# Fitting a minibinder to Cro protein

A histidine stands out among the small, mostly nonpolar side chains of a helical patch on Cro protein from Pseudomonadaceae. A 94-residue minibinder meets this patch with its first and third helices and a loop.

Target sequence: MKEIPLSDLVAEKGLAVVADALGCSAVAIHKAVNLNRKIAITIQEDGSYTAEERRPFPSQPKRQHHIKAA

Starting binder: SNALERIIDSMAEFTFRNIKRYPGRDPDRYYRKLQAVARDAKREIRDVIRRNGTAPGEDDDNEANFTPEQKAVLDRTYRRLDRVLQEALREAAQ

Modelled complex:
Amino acid sequence: MKEIPLSDLVAEKGLAVVADALGCSAVAIHKAVNLNRKIAITIQEDGSYTAEERRPFPSQPKRQHHIKAA
Amino acid sequence: SNALERIIDSMAEFTFRNIKRYPGRDPDRYYRKLQAVARDAKREIRDVIRRNGTAPGEDDDNEANFTPEQKAVLDRTYRRLDRVLQEALREAAQ
Repeated sequence: MKEIPLSDLVAEKGLAVVADALGCSAVAIHKAVNLNRKIAITIQEDGSYTAEERRPFPSQPKRQHHIKAA
Repeated sequence: SNALERIIDSMAEFTFRNIKRYPGRDPDRYYRKLQAVARDAKREIRDVIRRNGTAPGEDDDNEANFTPEQKAVLDRTYRRLDRVLQEALREAAQ
């Protein structure tokens, strides 16, 4: 079983191929890469893709939940 | 410009950055091809928005807010950009 960063997989195969394999939109993948989200893709033995995102704990201080008035 | 046009431009730039990781003999040719894809896609998006009357805001990159016609233009655009990328990767591998 092989694990590869989402950004590297997209550079190798393209947005549409990866989007089709993950069952999500190319827009979502492009956005995730642009935001530098830490997403790793696992290519299963049957050729299917699964994805996991790792986030720091505690999360980065975005303050969005505390600043939504803006 | 609206969120759809910004997404199109961003994807073309992203595709070119990926091509530059594996440059062939003439990267400017691929840049021009990518720019042409983006230009045509933005023209199509503007036509769709004119018919539908509503564009997403600049910060509204939530695809749930895009119409089926807008999504169709984006899907065609991604596939055309990917074809240019695959052409460039094949040339670089030769």

All structures and binding outcomes here are computed, with nothing measured. Each round compares one replacement with the incumbent, the best design so far, and position numbers always refer to the binder.

## Helix 3 and the loop

Say we engineer Y to R at position 78, where helix 3 rests against Cro's A26. Gain, loss, or no real change in binding? A large predicted loss. The variant has no reliable placement on Cro, perhaps because a long, charged side chain suits this nonpolar spot poorly.

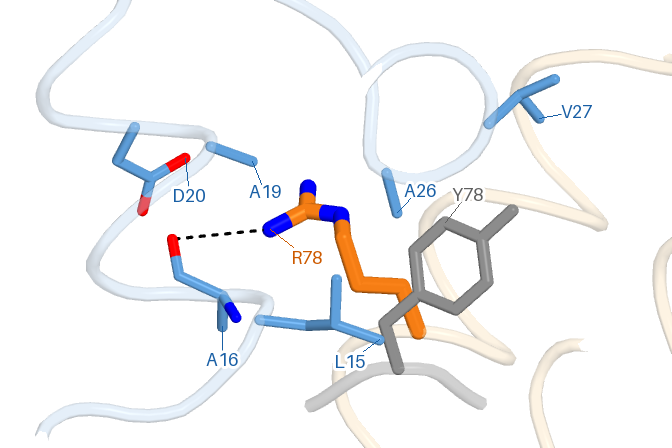
Y to R at position 78 near Cro's A16, A26 and V27, with the old side chain gray, the new one orange and target residues blue. Throughout, dashed lines are the polar contacts of just the one model drawn; the text goes by what most predictions agree on, which may be fewer bonds.

The binder's D82, also on helix 3, lies against Cro's G14, L15 and A16 and hydrogen-bonds to the backbone of the last two. Rank D to L here against the incumbent: which binds more strongly? The incumbent, by a wide computed margin. No convincing complex forms, probably because leucine cannot accept those hydrogen bonds.

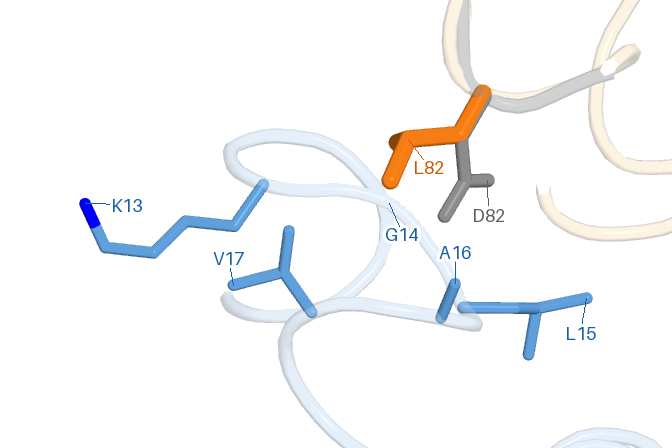
D to L at position 82, overlaid on the earlier pose beside Cro's K13 through V17.

In the binder's loop, D61 forms a salt bridge with Cro's K31. Is the effect of D to E on affinity positive, negative, or null? Null, by prediction. Glutamate only grazes K31, suggesting that this bridge contributes little, and aspartate stays.

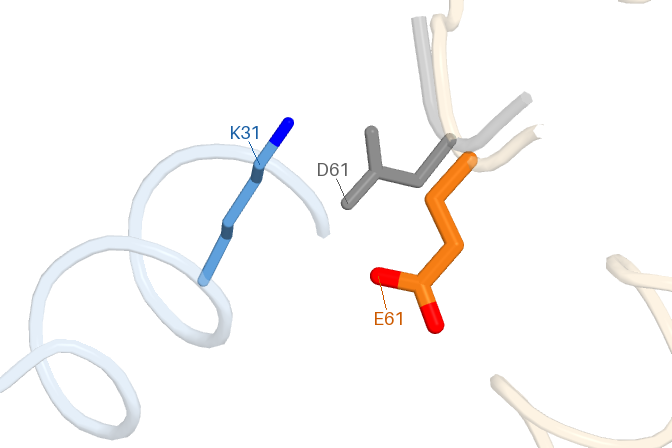
D to E at position 61, with Cro's K31.

Back on helix 3, R79 touches Cro's A16 and pairs with its D20. Weaker or stronger: the binder with R to E at position 79? Weaker, as modelled, with no dependable bound arrangement. Reversing the charge likely turns attraction to D20 into repulsion.

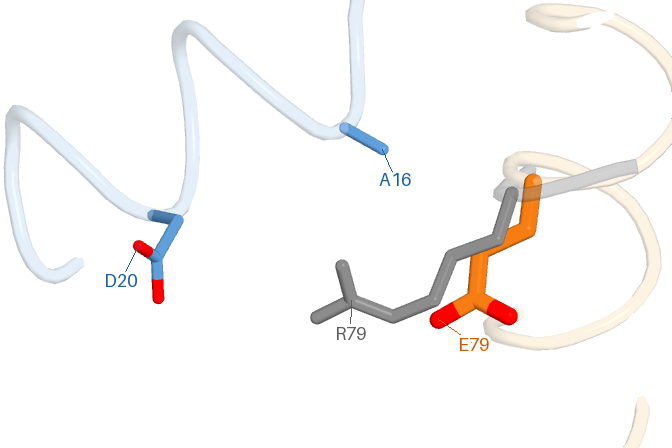
R to E at position 79, with Cro's A16 and D20.

## Helix 1 and Cro's histidine

The binder's S10 hydrogen-bonds to Cro's H30 and N34. Would you expect S to N at this position to help engage the target? No, it is predicted to hinder engagement severely. The placement becomes uncertain, and the larger amide may not fit where serine's hydroxyl reaches both partners.

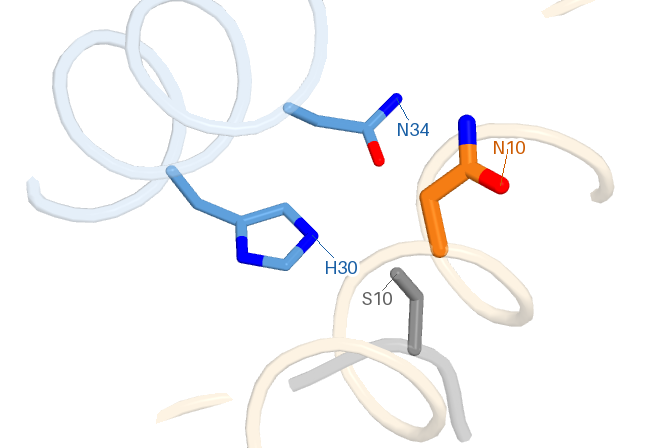
S to N at position 10, with Cro's H30 and N34.

One turn along, the binder's F14 nestles among Cro's V10, L15, H30 and V33. Would an F to L variant outcompete the incumbent? No, it is expected to lose badly. No clear binding mode emerges. Leucine is hydrophobic too, but probably cannot span this surface as a broad ring does.

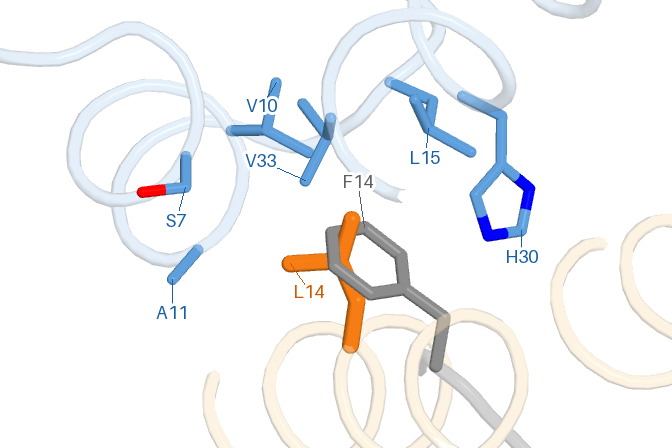
F to L at position 14, among Cro's V10, L15, H30 and V33.

## Around Cro's glycine turn, and behind the interface

On helix 3, Q86 hydrogen-bonds to the backbone of Cro's K13. Say we put in Q to H here: gain, loss, or no real change? A predicted gain, and this variant becomes the incumbent. Histidine keeps the bond, while the binder's D82 adds one to the backbone of Cro's V17. The benefit may come from seating the helix better.

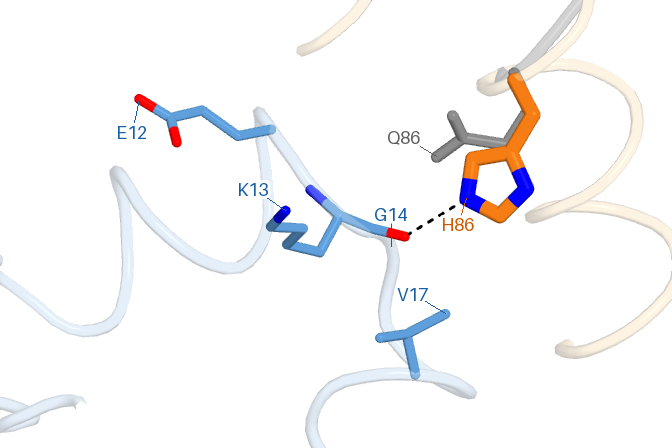
Q to H at position 86, with Cro's E12, K13, G14 and V17.

The binder's D82 now bonds to the backbone of Cro's L15, A16 and V17. Which binds more strongly, the incumbent or a variant with D to M at position 82? The incumbent is predicted to be far stronger, and the variant finds no trustworthy pose. Backbone NH groups exposed at the start of a helix welcome a carboxylate, for which methionine is presumably a poor substitute.

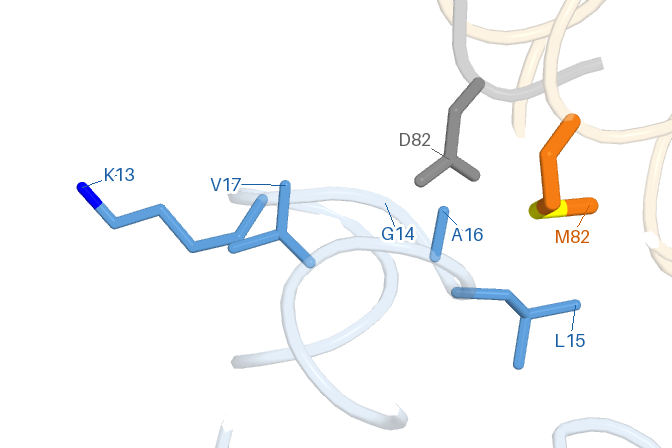
D to M at position 82, beside Cro's K13 through V17.

A41, on the binder's helix 2, makes no lasting contact with Cro. Is the effect of A to G on affinity positive, negative, or null? Strongly negative in the prediction, with no settled complex. Contacts do not explain this, though flexible glycine may destabilize the helix and the fold it supports.

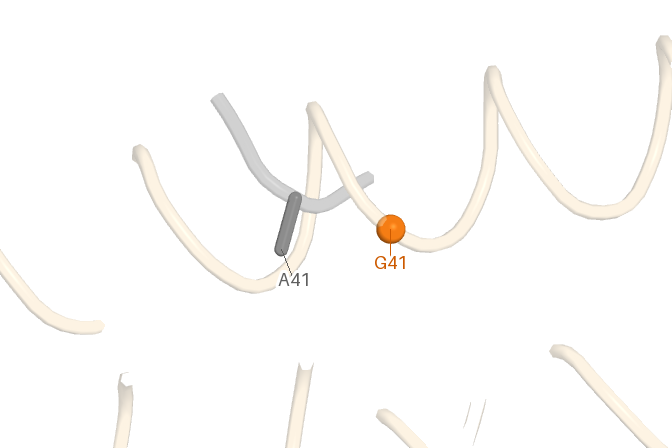
A to G at position 41, with no target residue close enough to draw.

## Across the two contacting helices

I7, on the binder's helix 1, has no steady partner on Cro. Weaker or stronger: the binder with I to L at position 7? Stronger, by computation, and the replacement is carried forward. Leucine reaches Cro's V27, and the binder's L89 now meets Cro's E12. Moving the side chain's branch away from the backbone may improve both the helix and its fit.

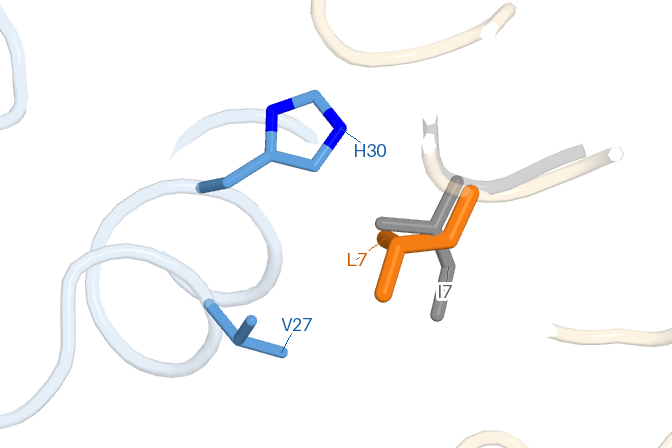
I to L at position 7, with Cro's V27 and H30.

Would you expect D to S at position 82, where aspartate holds the backbone of Cro's L15 through V17, to help engagement? No, the modelled binding is much weaker. Serine bonds only to A16. New contacts from the binder's Y22 to Cro's E12 and from its Y78 to Cro's L15 do not compensate, suggesting that a short, neutral hydroxyl cannot do the carboxylate's work.

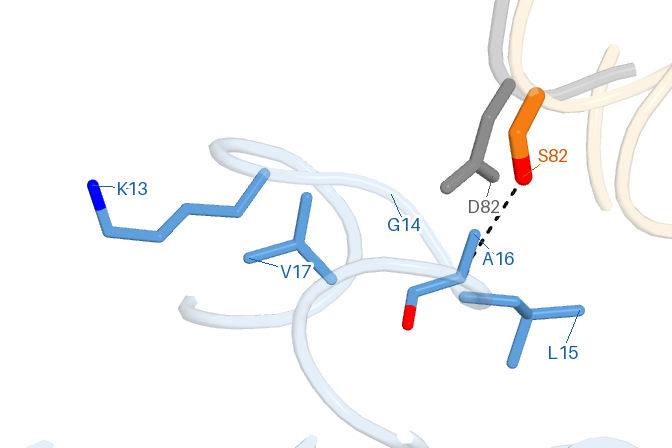
D to S at position 82, beside Cro's K13 through V17.

N18, on helix 1, leans on Cro's A11. Would a variant with N to D at position 18 outcompete the incumbent? No, it is predicted to fall far behind, without a reliable pose. The shape hardly changes, so the cause may be the new charge near Cro's acidic D8 and E12.

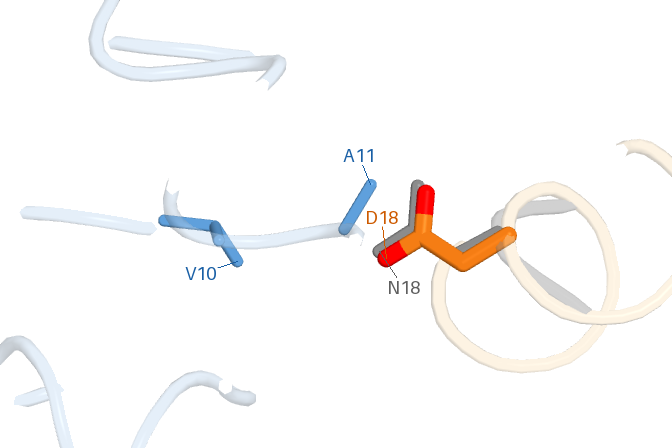
N to D at position 18, overlaid on the earlier pose with Cro's V10 and A11.

The binder's Y78 now sits against Cro's A16 and A26. Say we engineer Y to A here: gain, loss, or no real change? A computed gain, giving a new incumbent. Alanine scarcely reaches either residue, but the binder's M11 picks up Cro's L15 and its L74 picks up Cro's V27. Removing bulk seems to let the neighbors settle closer.

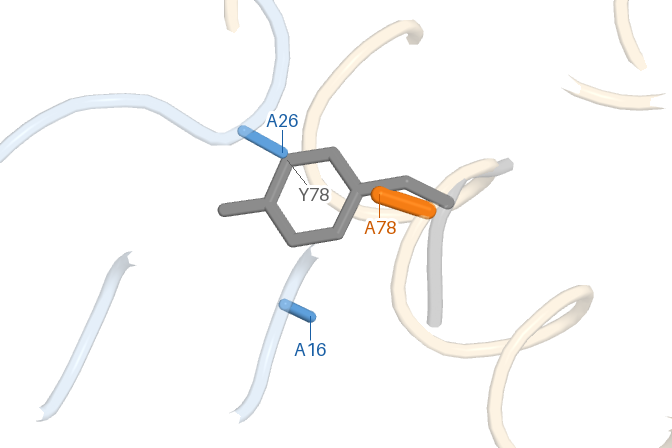
Y to A at position 78, with Cro's A16 and A26.

Rank A to F at position 78, where alanine just brushes Cro's A16 and A26, against the incumbent: which binds more strongly? The incumbent, by a large predicted margin. Phenylalanine contacts Cro's A26 and V27, but the binder's L74 loses V27 and its D61 loses a backbone hydrogen bond with Cro's K31. The ring plausibly props the surfaces apart.

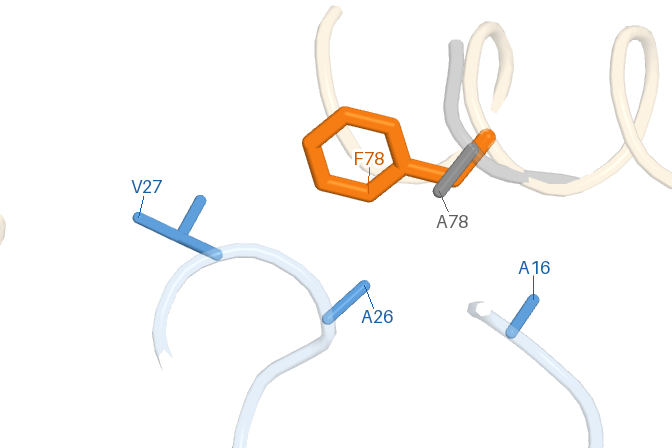
A to F at position 78, with Cro's A16, A26 and V27.

On helix 1, F14 covers Cro's V10, L15, H30 and V33. Is the effect of F to Y on affinity positive, negative, or null? Essentially null, as computed, so phenylalanine stays. Tyrosine retains only H30 and V33, hinting that an aromatic ring against these two is what counts.

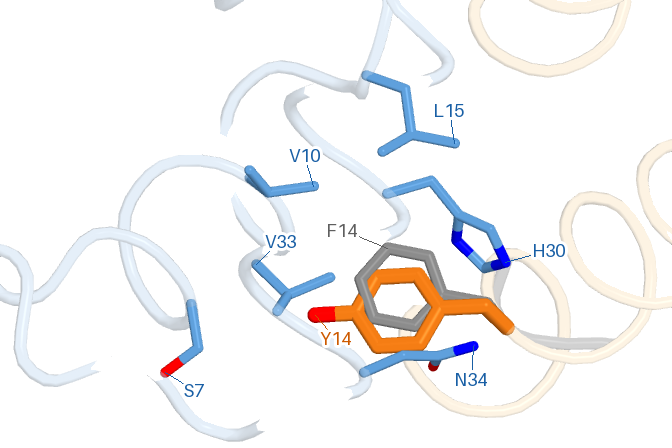
F to Y at position 14, among Cro's V10, L15, H30 and V33.

## Helix 3 against Cro's backbone

The incumbent's D82 touches Cro's G14 and A16 and still bonds to its backbone from L15 to V17. Weaker or stronger: this binder with D to M at position 82? Far weaker, by prediction. The binder adopts a different pose, with methionine against Cro's V33, which suggests that aspartate helps set the orientation.

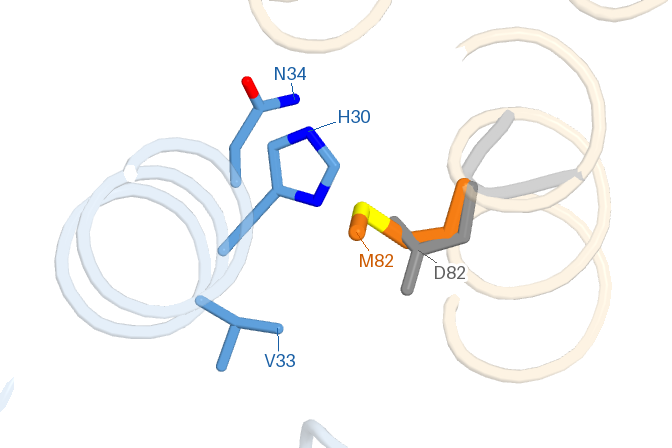
D to M at position 82, with the old binder overlaid on the new pose near Cro's H30, V33 and N34.

The binder's H86 hydrogen-bonds to the backbone of Cro's K13. Would you expect H to M here to help engagement? No, predicted engagement is about the same, and histidine stays. Methionine lies against K13, and the binder's D82 gains contact with Cro's L15, so packing may offset the lost bond.

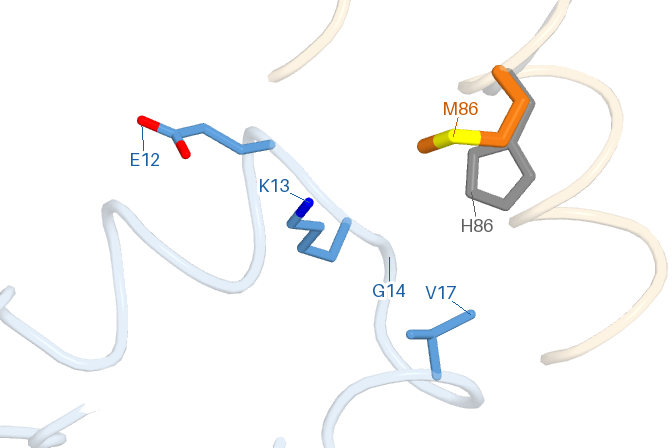
H to M at position 86, with Cro's E12, K13, G14 and V17.

## The whole interface

The best design combines Q to H at position 86, I to L at position 7 and Y to A at position 78. It is predicted to bind far better than the start, with a confidently modelled interface.

Final binder: SNALERLIDSMAEFTFRNIKRYPGRDPDRYYRKLQAVARDAKREIRDVIRRNGTAPGEDDDNEANFTPEQKAVLDRTARRLDRVLHEALREAAQ

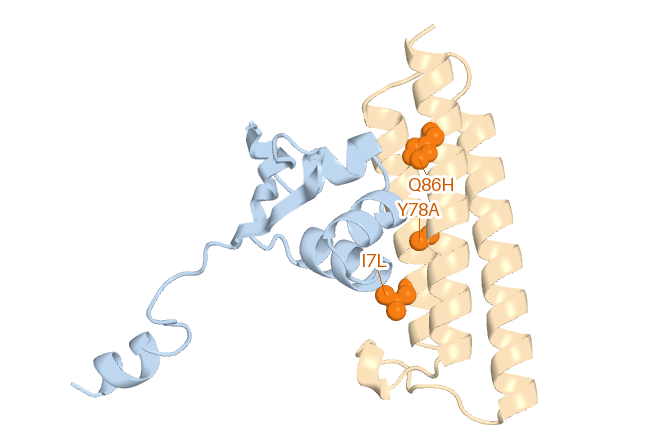
The final complex, with Cro pale blue, the binder pale orange and side chains that differ from the start as orange spheres.

On helix 3, the predictions favor aspartate at position 82 to cap Cro's backbone from L15 to V17, a small alanine at 78, and histidine or methionine at 86. On helix 1, they favor serine at position 10 for Cro's H30 and N34, an aromatic ring at 14 for its H30 and V33, and leucine at 7 for its V27. Either acidic residue serves at loop position 61.

They argue against leucine, methionine or serine at position 82, bulk at 78, asparagine at 10, leucine at 14, negative charge at 18 or 79, and glycine at 41 in the supporting helix.